Improving a minibinder against a phage protein, one trial at a time

The target is a phage protein, possibly one domain of a longer chain. The surface considered here poses a mixed chemical problem. Exposed strands carry lysine, arginine, aspartate and glutamate close to greasy leucine, valine and phenylalanine side chains. A binder must cover the nonpolar parts while giving the charged ones suitable partners. Strand edges add a further opportunity, because their backbones can pair with a strand from the binder.

Target sequence: MEVLYIETFTRAMKKKGITQGKAELDDYPLTIDLDNLFIVIGRDSFELAKIPGTKGGYRYFFLCPYCGRRCRKLYKRYLYFGCGTCQQIHKQTLNRSKTDCQYYWGLAIREARKIEPSYWPEKGYVDYDQFPSRPKRMRSNTYWRHYNRFCKYITKGIKLWLK

The binder is a minibinder of 80 residues, with a short first strand followed by helices.

Starting binder sequence: LRLYDGKITNDTILEIAKEQLDRAKDGDEIDKIDARRFIKFMMRVFTRRIKSLKKAGDEDAAKTLEKYLKEFEELLKEVQ

Predicted complex (target, then binder):
């Protein structure tokens, strides 16, 4: 599953005349709740937004997990879904890839994996308090070096995430 | 997309969160991350609903949702 379209869910719900329900998409169980503005697909959850439609209903959008922008499509890249801008679906120069929060997020994860190879961020994005504990066999200044790089990359990623 | 019959009540949402917690207890770090994300997300949803109900003057419905918010808070503690 590489792309989610909001219309896949809203058209089916409108056709059945419901705004809440359980469903299945390509053998993935899911819960759709257009009233509380969420969709759960397996392990992934997606926040929605709605605005009034021109004919008295609502138009629904995903909220991008990275930037919070309303979007009709979510693209899977790496391990998470995001809008086309955040997932770099529209071809960009190398400079755009360096300003993307995912680039720095990936670099931070790489530093943490030098400490713990199975590392994965708990909050769905990297944060300062999620760096692994120092192994007893690792020298303190080696550990400190990886921690400093981790924090540097998180700071850069947060600036892109919040903007 | 195959839709099934079923109402999504506040109890249904709480049961989804409990399923995520149960998976996290026997699962890996990704399962724990997913459970925490869902529970925190539902806490935001219910907080918004409570604020809206209080603004509309429906304190009884707001109190009902506050009980669910408390349930989500307890589930979050269990994931950690």
């Amino acid at each position: 599953m590489e792309v989610l379209y909001i219309e896949t869910f809203t058209r089916a719900m409108k056709k059945k005349g419901i705004t809440q329900g359980k469903a299945e998409l390509d053998d993935y169980p899911l819960t759709i709740d257009l009233d509380n503005l969420f969709i759960v697909i397996g392990r992934d959850s997606f926040e929605l937004a709605k605005i009034p439609g021109t004919k008295g209903g609502y138009r629904y959008f995903f909220l991008c997990p990275y930037c919070g922008r309303r979007c009709r499509k979510l693209y899977k890249r790496y391990l998470y879904f995001g809008c086309g801008t955040c997932q770099q679906i529209h071809k960009q120069t190398l400079n755009r890839s360096k300003t993307d929060c995912q680039y720095y997020w990936g670099l931070a994860i790489r530093e943490a994996r030098k400490i713990e190879p199975s590392y994965w961020p708990e909050k769905g994005y990297v944060d300062y308090d999620q760096f692994p504990s120092r192994p007893k066999r690792m020298r303190s200044n080696t550990y400190w070096r990886h921690y400093n790089r981790f924090c540097k990359y998180i700071t850069k990623g947060i600036k892109l995430w919040l903007k | 997309l195959r839709l099934y019959d079923g109402k999504i009540t506040n109890d249904t949402i709480l049961e989804i969160a409990k399923e995520q917690l149960d998976r996290a207890k026997d699962g890996d770090e990704i399962d724990k991350i997913d459970a925490r994300r869902f529970i925190k997300f539902m806490m935001r949803v219910f907080t918004r609903r409570i604020k809206s109900l209080k603004k509309a003057g429906d304190e009884d419905a707001a109190k009902t949702l506050e009980k669910y918010l408390k349930e989500f808070e307890e589930l979050l503690k269990e994931v950690q």

Both the structures and the rankings below are computed, and only experiments could confirm them. Each trial is compared with the incumbent, the best design so far. At the outset, the model finds no dependable placement for the starting binder on the target.

The first trial makes two swaps in the binder, Tyr4Leu in strand 1 and Arg49Tyr in helix 2. The pair is predicted to be tolerated, ranking about level, so the incumbent stays. Tyr4Leu removes an aromatic ring and a hydroxyl, while Arg49Tyr trades a positive charge for a ring. Neither version is placed dependably, so contacts cannot explain the result.

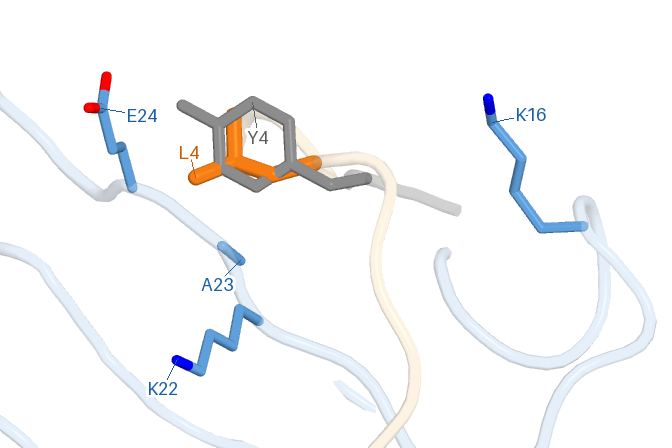
Close-up of Tyr4Leu, with the old side chain gray, the new one orange and target residues Lys16, Lys22, Ala23 and Glu24 blue. Here and below, any dashes link polar atoms that lie close in one sampled model; the text counts only contacts that most of the models share.

The next trial pairs Gly6Asn, in a binder loop, with Ile33His in helix 2. The variant ranks better and becomes the incumbent. Binder Asn6 only grazes target Gln20 and Gly21. Binder His33 lies against target Trp161, and its side chain hydrogen-bonds to that residue's backbone. A polar aromatic side chain plausibly suits this spot, but the swaps came together and the earlier contacts are unknown, so neither earns sole credit.

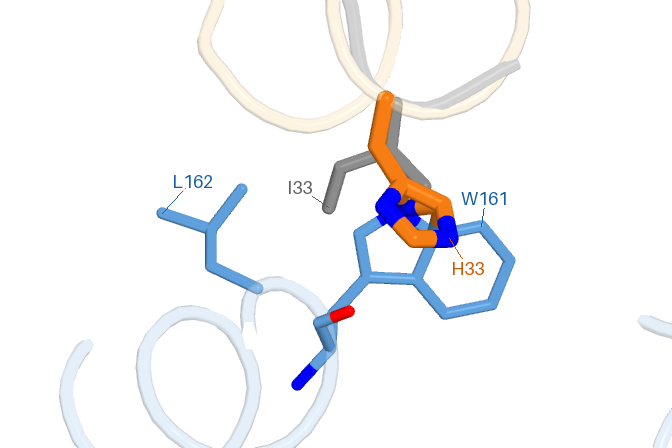
Close-up of Ile33His near target residues Trp161 and Leu162, with the old binder laid onto the new pose.

Ile30Glu, in helix 2, is tried alone. It is predicted to destabilize the complex, and the incumbent stands. Binder Ile30 rests against target Trp105 and Tyr125, whereas the variant has no dependable placement. A likely reason is that a charged side chain is a poor substitute for a nonpolar one beside these rings.

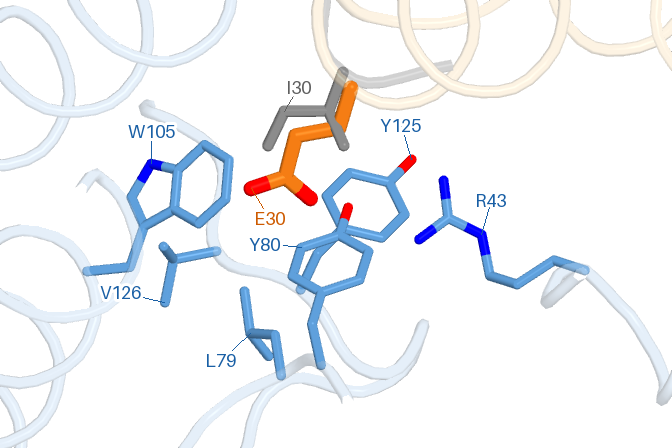
Close-up of Ile30Glu, laid onto the earlier design's pose, with target residues Arg43, Leu79, Tyr80, Trp105, Tyr125 and Val126.

Two binder side chains are then trimmed: Ile8Val in a loop and Phe41Val in helix 2. The pair is computed to be favorable, and both swaps carry forward. Val8 keeps its contact with target Gln20, Gly21 and Thr31 but loses a backbone hydrogen bond to Gln20 and its contact with Lys22. Residue 41 moves from target Leu37, Phe38 and Glu47 to Ser45. These local changes do not explain the gain. Elsewhere, the side chain of binder Gln20 now hydrogen-bonds to the backbone of target Arg43, and binder His33 and Arg37 reach target Tyr80.

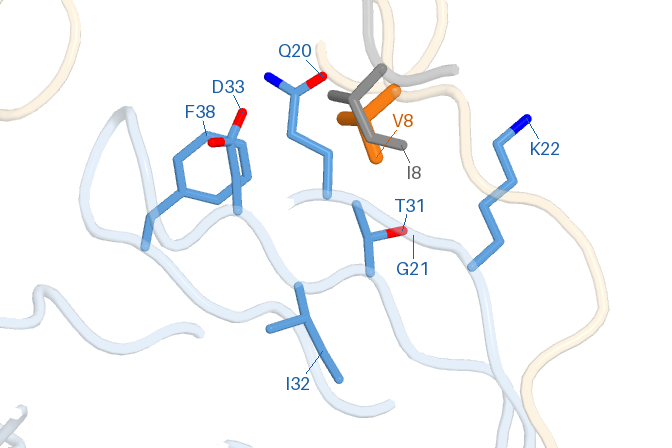
Close-up of Ile8Val, with target residues Gln20, Gly21, Lys22, Thr31, Ile32, Asp33 and Phe38.

The following trial combines Leu1Ile, in the loop at the binder's start, with Arg36Tyr in helix 2. It ranks worse, and the incumbent remains. Leu1 touches target Phe9, Ala12, Ala23 and Leu30; Ile1 touches only Thr8 and Phe9. Tyr36 does gain a firmer contact with target Leu162, but binder Asp5 loses its backbone pairing with target Lys22. The lost nonpolar contact at residue 1 may contribute, though the two swaps are not separated.

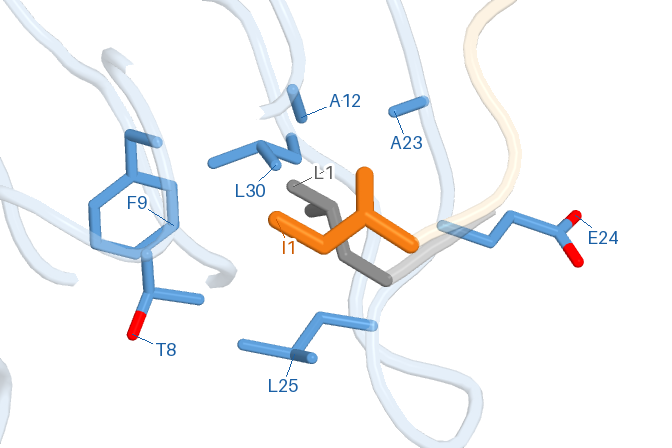
Close-up of Leu1Ile, with target residues Thr8, Phe9, Ala12, Ala23, Glu24, Leu25 and Leu30.

Thr12Ser in helix 1 and Arg49Lys in helix 2 are both conservative swaps. Together they are predicted to be tolerated, with no clear change, and are not carried forward. Ser12 touches target Lys22 more lightly than Thr12 does. Lys49 stays against target Asn36 but loses the hydrogen bond Arg49 makes there. Keeping similar size and charge may be why so little changes.

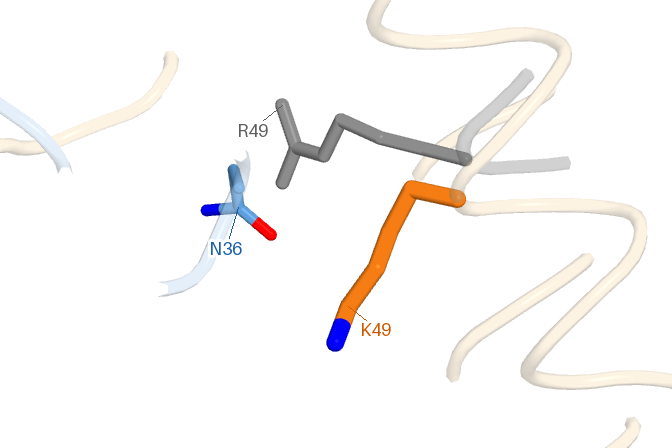
Close-up of Arg49Lys beside target residue Asn36.

Residue 12 is revisited with Thr12Asp alone. This swap is predicted to be advantageous, and it joins the incumbent. Thr12 merely rests against target Lys22, while Asp12 keeps that contact and adds a salt bridge. Opposite charges offer a sensible explanation. Binder Arg2 also gains a salt bridge with target Glu24, although His33 gives up its contacts with Trp161.

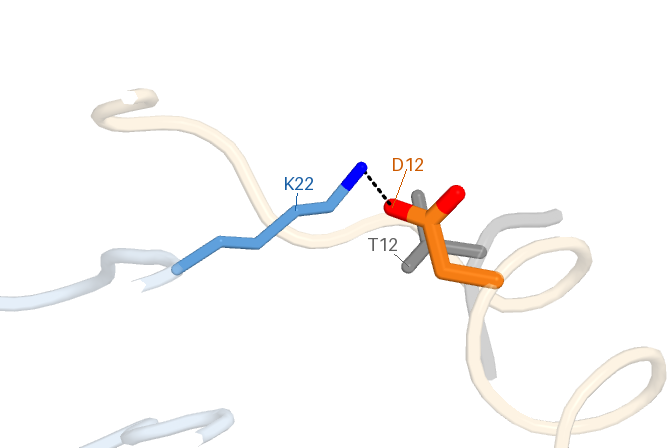
Close-up of Thr12Asp beside target residue Lys22.

Arg37Gln, in helix 2, is a single swap that removes a positive charge. It ranks about the same, so Arg37 stays. Arg37 has a salt bridge with target Asp44 and lies against Tyr80; Gln37 just touches Ser45. The level result suggests that the salt bridge adds little net benefit here.

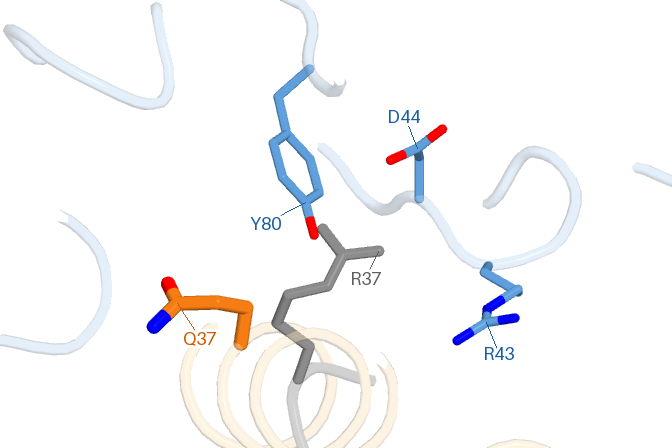
Close-up of Arg37Gln, with target residues Arg43, Asp44 and Tyr80.

Helix 2 next receives Ile30Phe and Asp31Glu together. The variant is predicted to be strongly damaging and is dropped. Phe30 meets target Leu79, Tyr80, Trp105 and Tyr125, where Ile30 meets Trp120. Glu31 still touches target Arg43 but loses the salt bridge Asp31 makes. More contact at residue 30 clearly does not guarantee a better ranking; the larger ring may fit poorly, and the lost salt bridge may also matter.

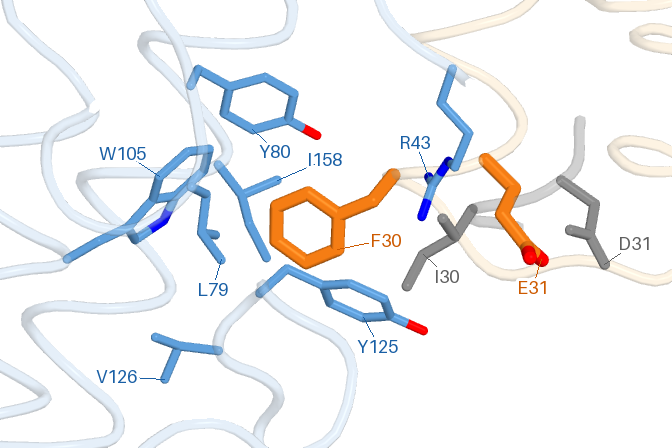
Close-up of Ile30Phe and Asp31Glu, with target residues Arg43, Leu79, Tyr80, Trp105, Tyr125, Val126 and Ile158.

Ile30Glu returns, now alongside Lys32Arg in the same helix. This pair also ranks far worse, leaving the incumbent in place. Glu30 sits against target Leu79 instead of Trp120, and residue 32 has no steady target contact in either form. A charge beside a nonpolar leucine is a plausible weakness. Binder Gln20 and Asp34 also lose hydrogen bonds, to Arg43's backbone and to Tyr80.

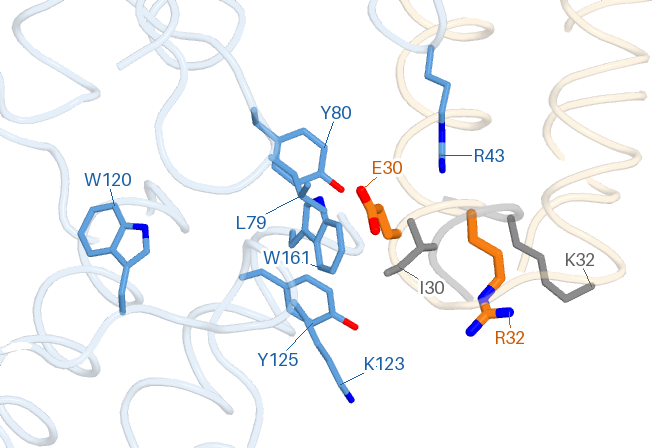
Close-up of Ile30Glu and Lys32Arg, with target residues Arg43, Leu79, Tyr80, Trp120, Lys123, Tyr125 and Trp161.

Two methionines are introduced into the binder: Leu1Met in the opening loop and Ile16Met in helix 1. They are computed to be favorable together, and both are kept. Leu1 touches only target Ala23 in this incumbent, while Met1 also reaches Ala12, Leu30 and Ile32. Met16 settles against target Thr31 and Val40, which Ile16 only brushes. Methionine's long, flexible, nonpolar chain may suit both places, but their shares of the gain are unknown.

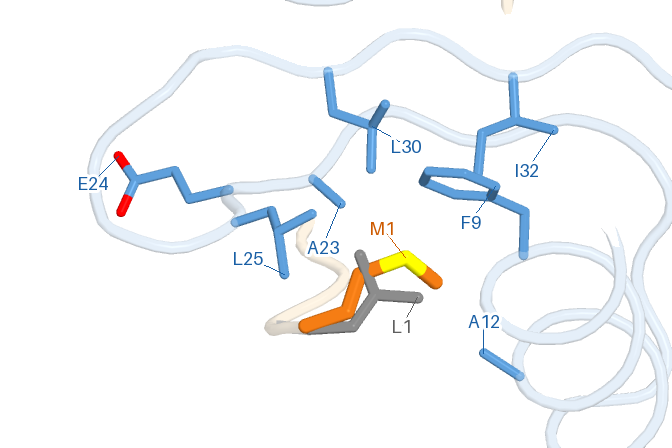
Close-up of Leu1Met, with target residues Phe9, Ala12, Ala23, Glu24, Leu25, Leu30 and Ile32.

Leu3Tyr in strand 1 is combined with Gln20Phe in helix 1. The result is level, so neither swap is adopted. Tyr3 adds target Met13 but loses Gly21, keeping Lys16, Ile18 and Ala23. Phe20 lies against target Val40 and Arg43, replacing the side-chain hydrogen bond from Gln20 to Arg43's backbone. Gains and losses of contact may roughly cancel.

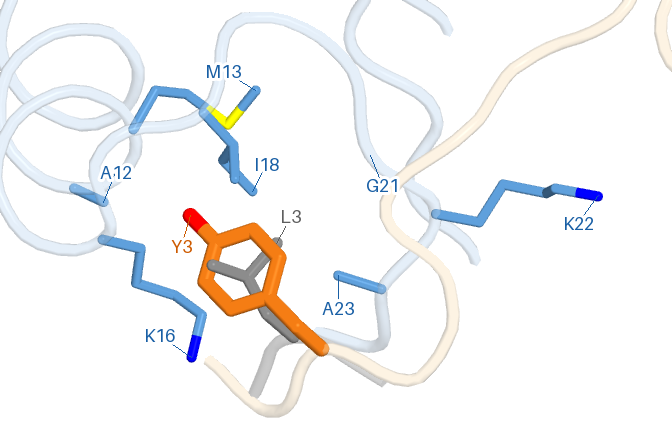
Close-up of Leu3Tyr, with target residues Ala12, Met13, Lys16, Ile18, Gly21, Lys22 and Ala23.

Arg37Gln is tested again, alone, on the newer incumbent. Once more it is predicted to be tolerated without a clear change, and Arg37 remains. The contacts repeat too: the salt bridge with target Asp44 and the contact with Tyr80 give way to a light touch on Ser45. This agrees with the earlier inference that the charge pair contributes little overall.

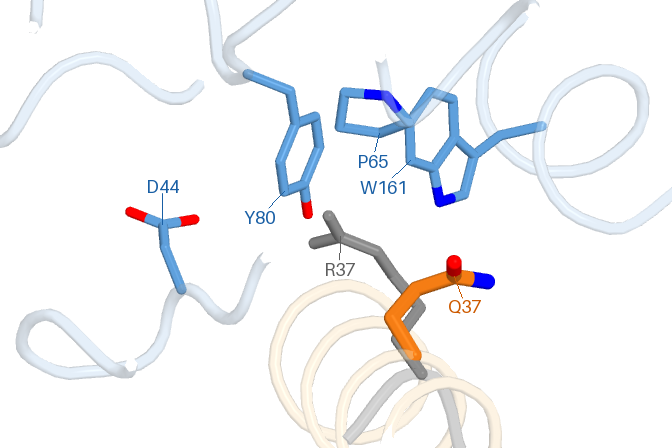
Close-up of Arg37Gln on the newer incumbent, with target residues Asp44, Pro65, Tyr80 and Trp161.

Three swaps follow together: Leu3Tyr, Ile30Glu and Arg37Gln. The trio ranks about level and is not carried forward. Tyr3 repeats its exchange of Gly21 for Met13. Glu30 leaves target Tyr125 and Trp161 for Leu79. Gln37 now rests against target Ser45, and its side chain hydrogen-bonds to that residue's backbone. This polar contact might offset some loss elsewhere, but the combination cannot show which swaps help or hurt.

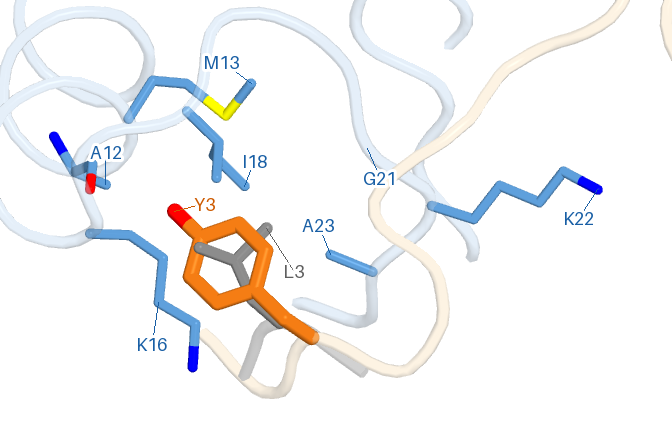
Close-up of Leu3Tyr within the three-swap variant, with target residues Ala12, Met13, Lys16, Ile18, Gly21, Lys22 and Ala23.

Arg23Tyr in helix 1 is paired with Arg37Met in helix 2. The pair is predicted to destabilize the complex, and the incumbent survives. Tyr23 stays against target Arg43 while removing a nearby like charge, which seems helpful on paper. Met37, however, loses the Asp44 salt bridge and the Tyr80 contact, touching Ser45 and Pro65 only lightly. Its inability to make a side-chain hydrogen bond may matter, but Tyr23 could also be responsible.

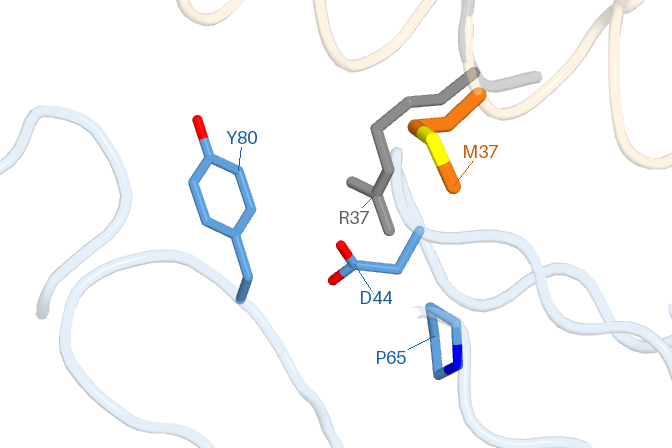
Close-up of Arg37Met, with target residues Asp44, Pro65 and Tyr80.

Another trial joins Asp5Ser in strand 1, Gln20Phe in helix 1 and Arg37Gln in helix 2. It ranks better, and all three swaps enter the incumbent. Ser5 gives up the salt bridge with target Lys22 but preserves the backbone pairing. Phe20 rests against target Arg43, and Gln37 contacts Ser45 while its side chain hydrogen-bonds to that residue's backbone. The polar match at residue 37 may help, yet Arg37Gln alone was level, and Asp5Ser was never isolated. The gain belongs to the combination.

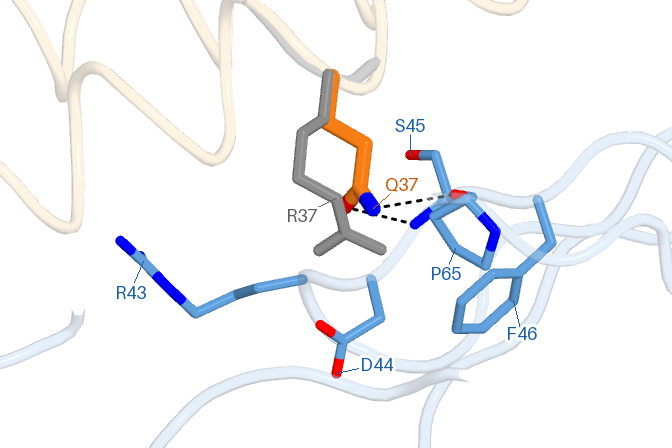
Close-up of Arg37Gln, with the old binder laid onto the new pose and target residues Arg43, Asp44, Ser45, Phe46 and Pro65.

That last variant is the best design overall. It ranks far better than the start, and its modelled interface is now placed with confidence.

Final binder sequence: MRLYSNKVTNDDILEMAKEFLDRAKDGDEIDKHDARQFIKVMMRVFTRRIKSLKKAGDEDAAKTLEKYLKEFEELLKEVQ

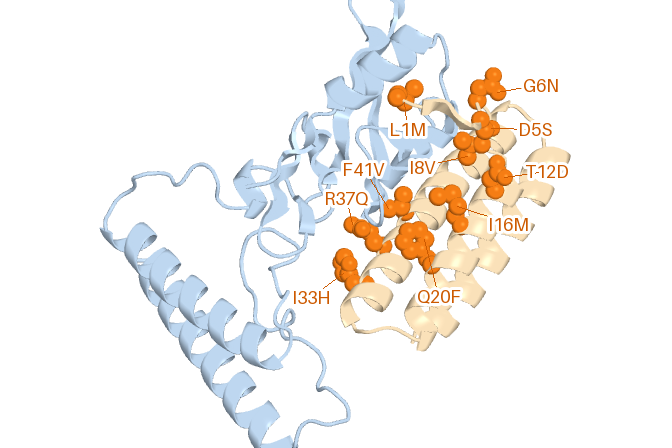
The whole final complex, with the target pale blue, the binder pale orange and the side chains that differ from the start shown as orange spheres.

What does this target want from a binder? The predictions favor a first strand that pairs through its backbone with target Lys22 and Glu24, as binder residues 2, 4 and 5 do in the final model. Residue 5 need not be acidic there. Nearby, an acidic residue 12 is the clearest single lesson: aspartate answers Lys22. Residues 1 and 16 call for nonpolar side chains with reach, and methionine does well at both, though only as a pair.

On helix 2, the predictions favor keeping isoleucine at residue 30. Glutamate ranks worse alone, and pairs containing glutamate or phenylalanine rank far worse, although one trio with glutamate is level. Residue 37 accepts arginine or glutamine, while methionine appears only in a losing pair. Around them, the final model places Asp31 and Asp34 against target Arg43, Arg44 and Arg48 against Glu47, and Phe38, Val41, Met42 and Val45 along the strand surface containing Phe38, Val40 and Ser45. Arginine at residue 49 contacts Asn36, and lysine seems an acceptable alternative.

The main things to avoid are a charge placed against nonpolar side chains without a partner, and extra bulk added merely to collect contacts. A salt bridge is not automatically worth keeping either: its value depends on what replaces it and on the rest of the interface.